The starting design is a nanobody (VHH) of 123 residues that has no reliably modelled position on its target, a YhcH/YjgK/YiaL family protein from a Planctomycetota bacterium. All structures and effects on binding described here come from computer modelling, not from measurement.

Target sequence: MILSTLADAHRSAGLHPLFPTVFAWLAAPPALPDGRHALAGDQLAVIVESGVTLPRSAKRLESHRRFIDIQVAVAGGEVMDWAPLAGLAEHTPYHAERDVGFWHDPSNLASVQVRPGWFTIFWPEDAHRPGLHLGSDPAAYRKLVFKIAI

Starting nanobody: QVQLQESGGGLVQAGGSLRLSCTASGRPFSTLDFGWFRQAPGKDREFVAAILSSGSRLDNAGSVKGRFTISRDNAKNTVYLQMNSLKPEDTAVYYCAAWDFSWAIGYEVKFYWGQGTQVTVSS

Residues are numbered sequentially along each chain, not by an antibody scheme. Each candidate is built from the baseline, the best design so far, and compared with it. Mutations are always in the nanobody, and they carry forward only when a candidate becomes the baseline.

The first candidate changes leucine 52 to valine in CDR2 and serine 102 to aspartate in CDR3. Neither original residue has assignable contacts. The pair is predicted to impair binding. The nanobody still finds no settled position, so the structure offers no explanation.

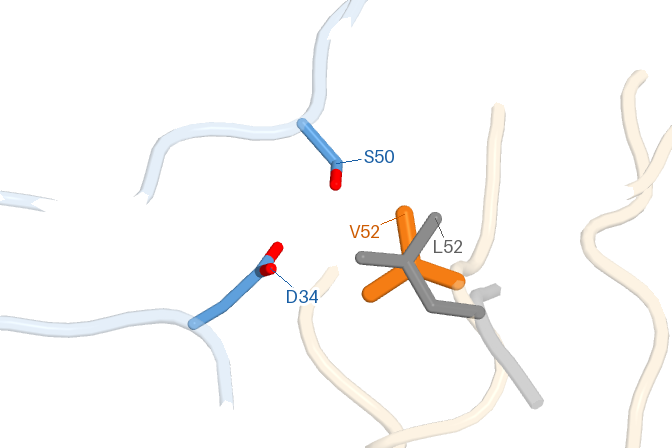
Leucine 52 to valine with target Asp34 and Ser50, showing the old side chain in gray, the new one in orange and target residues in blue. Only one of the repeated predictions is pictured each time, with dashes for its possible hydrogen bonds; only those that persist from model to model count as bonds in the text.

Next comes alanine 50 to asparagine, at another CDR2 position with no known partner. The calculation disfavors it. Placement remains uncertain, and the cost of the larger, polar side chain cannot be traced to a contact.

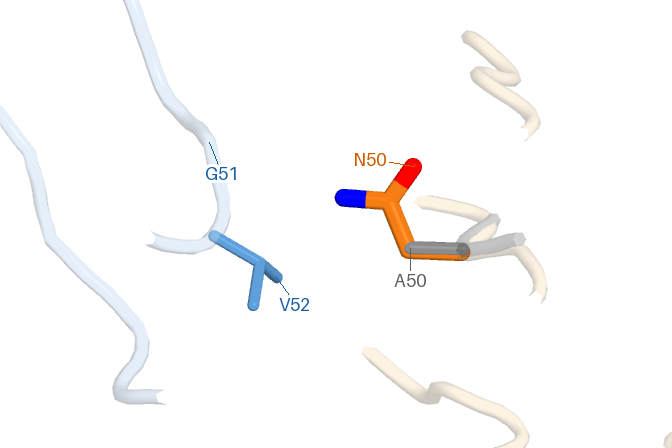
Alanine 50 to asparagine with target Gly51 and Val52.

Two CDR3 residues without defined contacts then change together, alanine 104 to arginine and tyrosine 107 to threonine. This candidate is predicted to improve binding greatly and becomes the baseline. The nanobody now docks in a defined way, with the backbone of Thr107 hydrogen-bonded to the backbone of target Val74 and Gly76, while Arg104 only grazes Val74. Threonine favors extended conformations and may help CDR3 align with this target strand, although the effects of the two mutations cannot be separated.

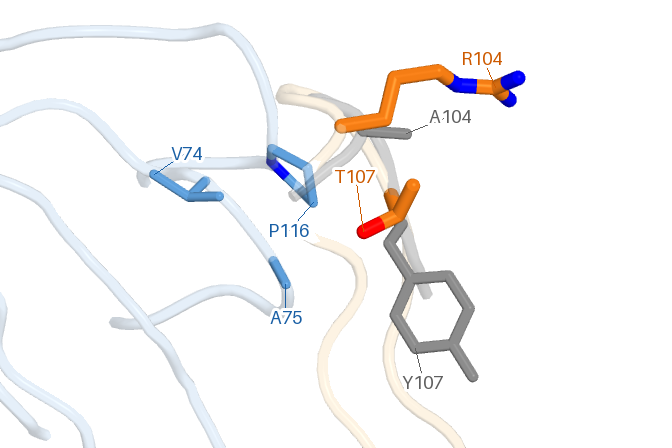
Tyrosine 107 to threonine and alanine 104 to arginine with target Val74, Ala75 and Pro116.

In this arrangement, Leu52 of the nanobody just brushes target Asp34 and Ser50. Changing leucine 52 to phenylalanine, with no other mutation, is expected to help, and the baseline takes it up. The ring rests against target Ser50, suggesting that a broad, flat side chain fills space that leucine leaves open.

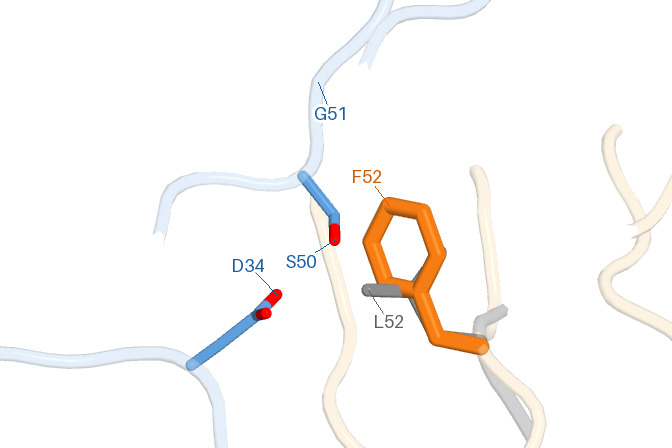
Leucine 52 to phenylalanine with target Asp34, Ser50 and Gly51.

The next candidate returns phenylalanine 52 to leucine and changes glycine 106 to proline. Phe52 lies against target Ser50, and Gly106 shares a backbone hydrogen bond with target Val74. The calculation strongly disfavors the combination. Leu52 again makes only glancing contact. Pro106 meets target Pro116 and Gly117 but loses the hydrogen bond, and neighboring Ile105 leaves target Leu6. Proline has no amide hydrogen and restricts the backbone, so it probably disturbs the strand pairing, adding to the cost of giving up Phe52.

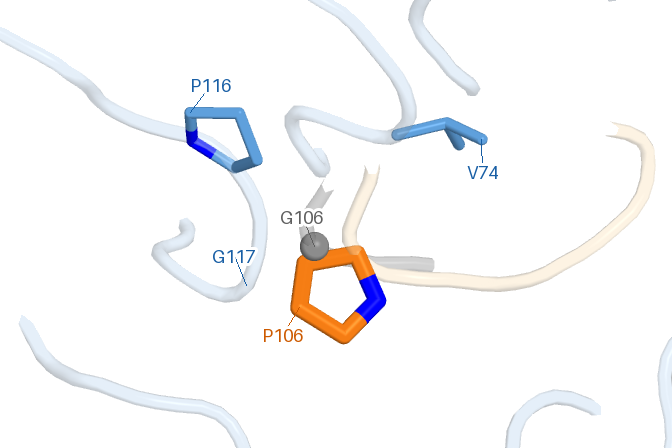
Glycine 106 to proline with target Val74, Pro116 and Gly117.

Leucine 58 to proline in CDR2 is paired with isoleucine 105 to valine in CDR3. In the baseline, Leu58 covers target Gly51, and Ile105 contacts target Leu6 and Val74. Binding is predicted to be severely impaired, and the model no longer places the nanobody reliably. Proline may distort the strand running out of CDR2, but this pair does not establish which mutation is responsible.

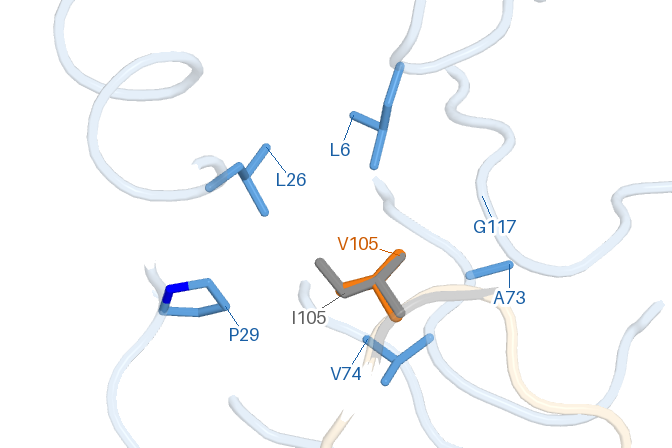
Isoleucine 105 to valine with target Leu6, Pro29, Ala73 and Val74.

Another candidate combines phenylalanine 52 to tyrosine with glutamate 108 to asparagine. Phe52 sits on target Ser50, while Glu108 forms a salt bridge with target Arg115 and leans on Pro116. These mutations are expected to hurt considerably. No dependable docking survives. Neutral asparagine cannot form the salt bridge, which is a plausible cause, though the added hydroxyl at position 52 could also be poorly accommodated.

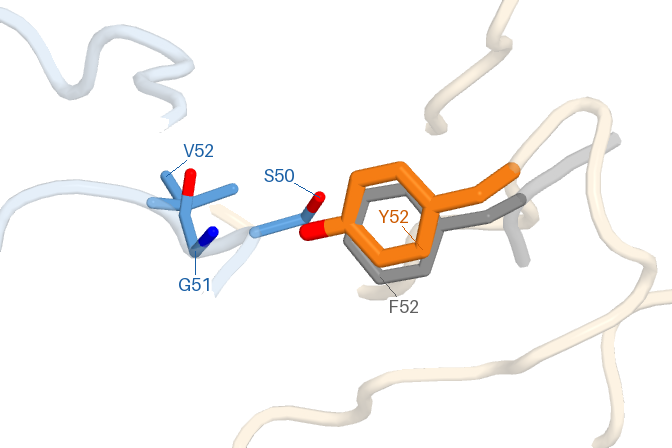
Phenylalanine 52 to tyrosine with target Ser50, Gly51 and Val52.

Glycine 106 to aspartate is then tested with valine 109 to alanine. Gly106 hydrogen-bonds to the backbone of target Val74, and Val109 lies over target Ala75 and Gly76. The result is strongly disfavored by the calculation. Asp106 keeps its backbone bond, but Thr107 loses its own to Val74, Ile105 shifts from target Leu6 toward Pro116 and Gly117, and Ala109 hardly reaches Ala75. An added side chain at one point and a shortened one at another appear to unseat CDR3.

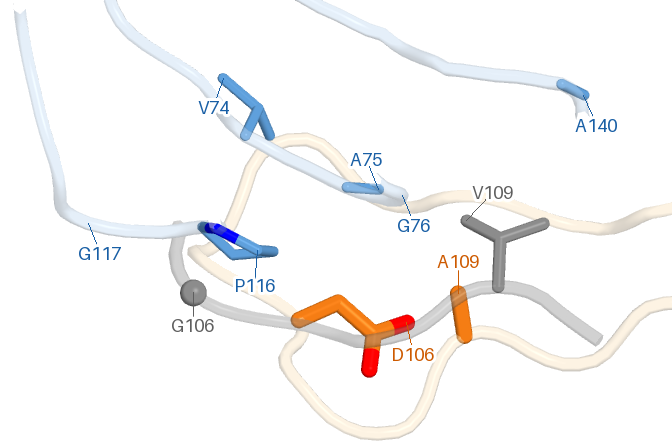
Glycine 106 to aspartate and valine 109 to alanine with target Val74, Ala75, Gly76 and Pro116.

Glycine 106 to aspartate is also combined with leucine 58 to isoleucine, altering the residues that meet target Val74 and Gly51, respectively. This candidate is predicted to impair binding greatly. Its position on the target is unresolved. Aspartate 106 is shared with the preceding candidate and is therefore suspect, although the earlier branching of the isoleucine side chain may matter too.

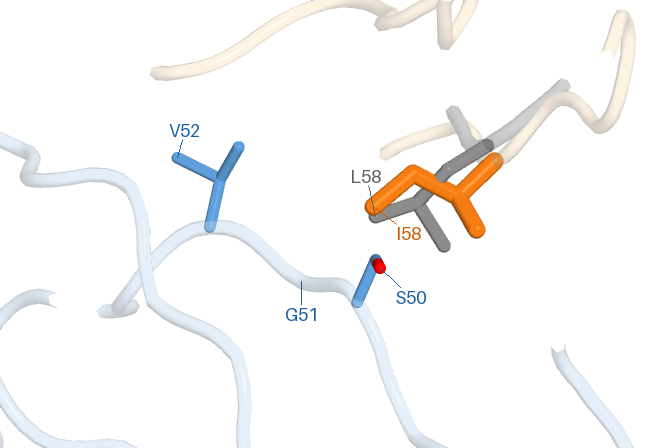
Leucine 58 to isoleucine with target Ser50, Gly51 and Val52.

The following candidate changes aspartate 100 to serine and phenylalanine 111 to methionine, both in CDR3. Asp100 has no persistent contact with the target, whereas Phe111 rests on target Ala139 and Ala140. The calculation favors the pair, and both mutations enter the baseline. Ser100 likewise has no lasting partner, Met111 retains the contact with Ala140, and framework Arg45 now reaches target Pro138. Flexible methionine may let the framework settle closer, or removing a charge may suit the CDR3 conformation. The contacts do not distinguish these explanations.

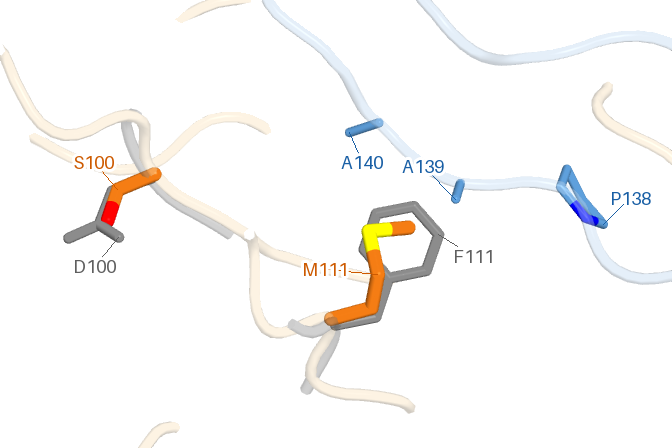
Phenylalanine 111 to methionine and aspartate 100 to serine with target Pro138, Ala139 and Ala140.

Glycine 106 to serine is examined alone, at the position whose backbone pairs with target Val74. It is expected to hurt. Ser106 preserves the hydrogen bond and adds contact with target Pro116, but the salt bridge from Glu108 to target Arg115 disappears, as do the contacts of Ile105 with target Pro29 and Phe47 with target Leu54. Even a small side chain seems to displace the loop here, which would fit the results with proline and aspartate.

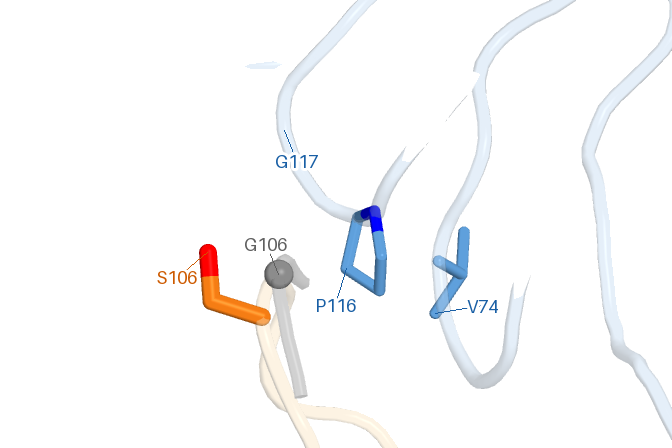
Glycine 106 to serine with target Val74, Pro116 and Gly117.

Isoleucine 105 to methionine and valine 109 to leucine are introduced together. In the current baseline, Ile105 touches target Pro29 and Val74, and Val109 covers target Ala75 and Gly76. The calculation disfavors this candidate. Met105 reaches target Leu6, Val72 and Val74, and Leu109 moves to target Ala140, but both Gly106 and Thr107 lose their backbone bonds to Val74. The longer side chains may push CDR3 off the strand, and their new hydrophobic contacts apparently do not compensate.

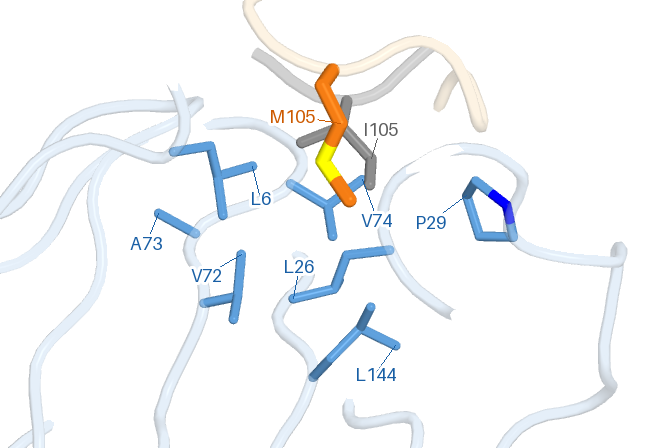
Isoleucine 105 to methionine with target Leu6, Pro29, Val72 and Val74.

At the same positions, isoleucine 105 to alanine and valine 109 to threonine alter the side chains facing target Pro29 and Val74, and target Ala75 and Gly76. A large impairment of binding is predicted. Ala105 only skims target Leu6, Ala73 and Val74, and Thr109 makes little contact with Ala75 and Gly76. Trp103 gains contacts with target Pro29 and Leu144, but framework Arg45 and Phe47 lose packing. The surface around this strand probably needs more nonpolar bulk than the pair supplies.

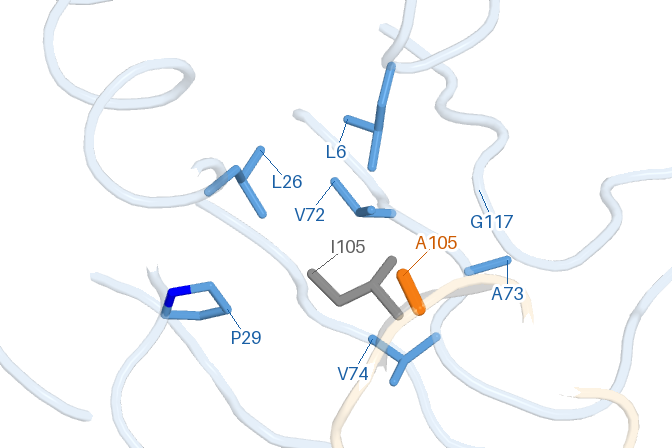
Isoleucine 105 to alanine with target Leu6, Pro29, Ala73 and Val74.

Phenylalanine 101 to tryptophan accompanies glycine 106 to aspartate in the next candidate. Phe101 nestles among target Ser50, Ala75, Ala140, Tyr141 and Arg142, and Gly106 pairs with target Val74. The combination is expected to hurt substantially. Trp101 keeps only the Arg142 contact, suggesting that its ring is too large for the site. Asp106 retains the backbone bond and meets target Pro116, while the Glu108 salt bridge is lost, just as with serine. Both mutations may therefore contribute.

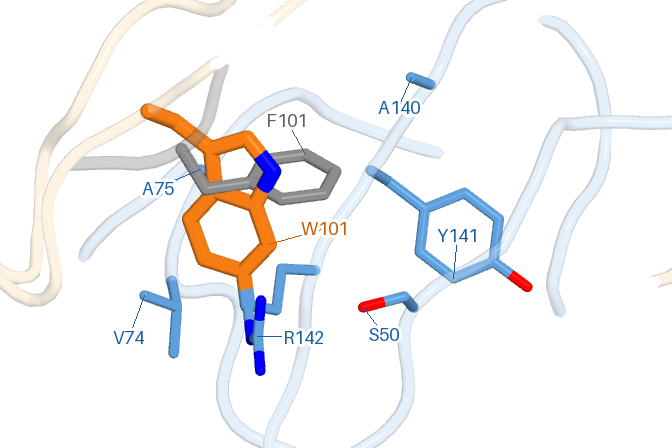
Phenylalanine 101 to tryptophan with target Ser50, Ala75, Ala140, Tyr141 and Arg142.

Tryptophan 99 to alanine and phenylalanine 101 to valine replace two CDR3 aromatics. Trp99 spans target Val52 and Ala140, next to the site that Phe101 occupies. The pair is predicted to impair binding. Ala99 scarcely meets Ala140, and Val101 holds only to target Arg142. Nanobody Asp33 gains a salt bridge with Arg142, and Phe52 extends onto target Gly51 and Val52, but Arg45 and Leu58 lose packing. This rearrangement may offset part of the lost aromatic surface.

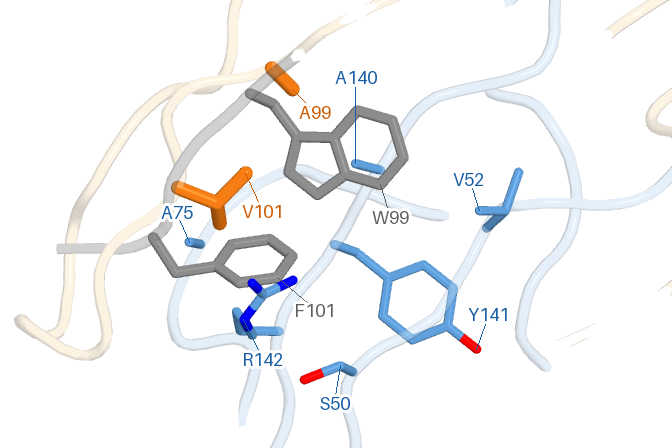
Phenylalanine 101 to valine and tryptophan 99 to alanine with target Val52, Ala75, Ala140 and Arg142.

Leucine 58 to glutamate is combined with valine 109 to alanine, changing the residues over target Gly51 and over target Ala75 and Gly76. The candidate is disfavored by the calculation. Glu58 makes only marginal contact with target Ser50, Gly51 and Val52, and Ala109 only grazes the former partners of valine. Ile105 also loses target Pro29, and Glu108 loses target Pro116. Weaker nonpolar packing in both CDRs is the likely reason.

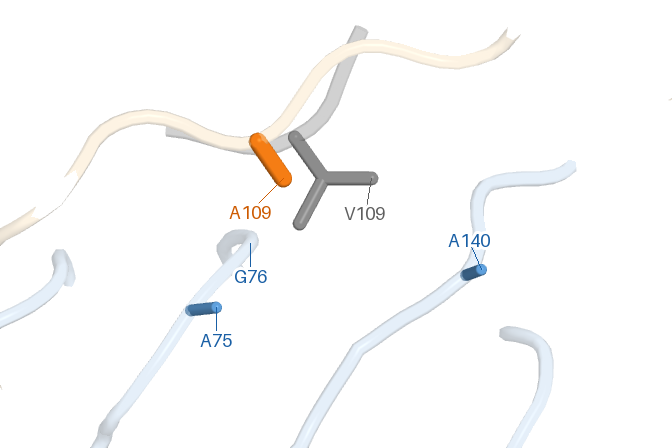
Valine 109 to alanine with target Ala75, Gly76 and Ala140.

Tryptophan 103 to phenylalanine is paired with isoleucine 105 to valine. Trp103 lies on target Ala31, and Ile105 on target Pro29 and Val74. Predicted binding is essentially unchanged, and the baseline is retained. Phe103 still contacts Ala31, and Val105 keeps Val74 while giving up Pro29. Modest trimming seems tolerable here, which points toward proline 58 as the main problem in the earlier candidate containing Val105.

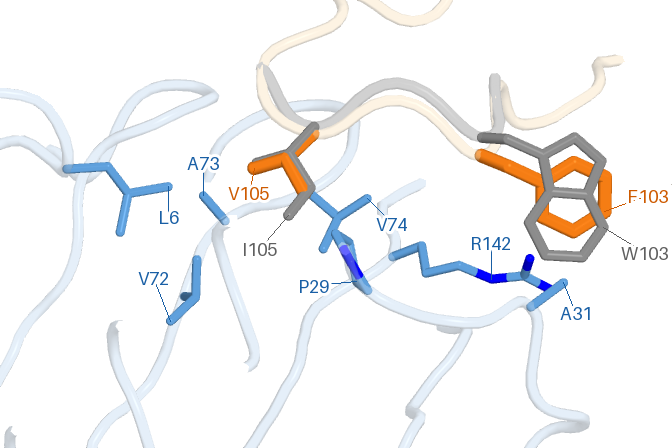
Isoleucine 105 to valine and tryptophan 103 to phenylalanine with target Pro29, Ala31 and Val74.

The best design overall carries leucine 52 to phenylalanine, aspartate 100 to serine, alanine 104 to arginine, tyrosine 107 to threonine and phenylalanine 111 to methionine. It is predicted to bind far better than the starting design, with a confidently modelled interface.

Final nanobody: QVQLQESGGGLVQAGGSLRLSCTASGRPFSTLDFGWFRQAPGKDREFVAAIFSSGSRLDNAGSVKGRFTISRDNAKNTVYLQMNSLKPEDTAVYYCAAWSFSWRIGTEVKMYWGQGTQVTVSS

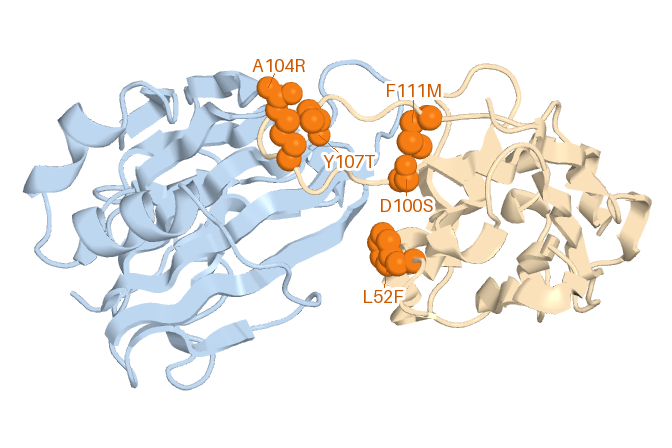
The final complex, with the target in pale blue, the nanobody in pale orange and the side chains that differ from the start as orange spheres.

Against this target, the predictions favor a CDR3 whose backbone pairs with target Val74 and Gly76 through Gly106 and Thr107. Thr107 arrives together with Arg104, so their gain is shared. Position 106 does best with no side chain. On either side, the calculation prefers medium, beta-branched, nonpolar residues: isoleucine or possibly valine at 105, and valine at 109. An acidic residue at 108 complements target Arg115. Phenylalanine fits position 101 beside target Ala140, Tyr141 and Arg142, supported by Trp99 and by Met111, which enters alongside Ser100. Either aromatic tested at 103 covers target Ala31.

Outside CDR3, the favored design has Phe52 on target Ser50 and Leu58 on target Gly51. Framework Phe37 and Phe47 flank target Val52, and Arg45 forms a salt bridge with target Asp137, although these framework residues are never varied.

The predictions argue most directly against replacing Gly106 or returning to leucine at 52. Evidence from paired mutations also cautions against resizing Phe101, shrinking Trp99, neutralizing Glu108, replacing Leu58 or Val109, and placing alanine or methionine at 105. Throughout, extra side-chain contacts are not expected to help when they come at the cost of the backbone pairing or the salt bridge beside it.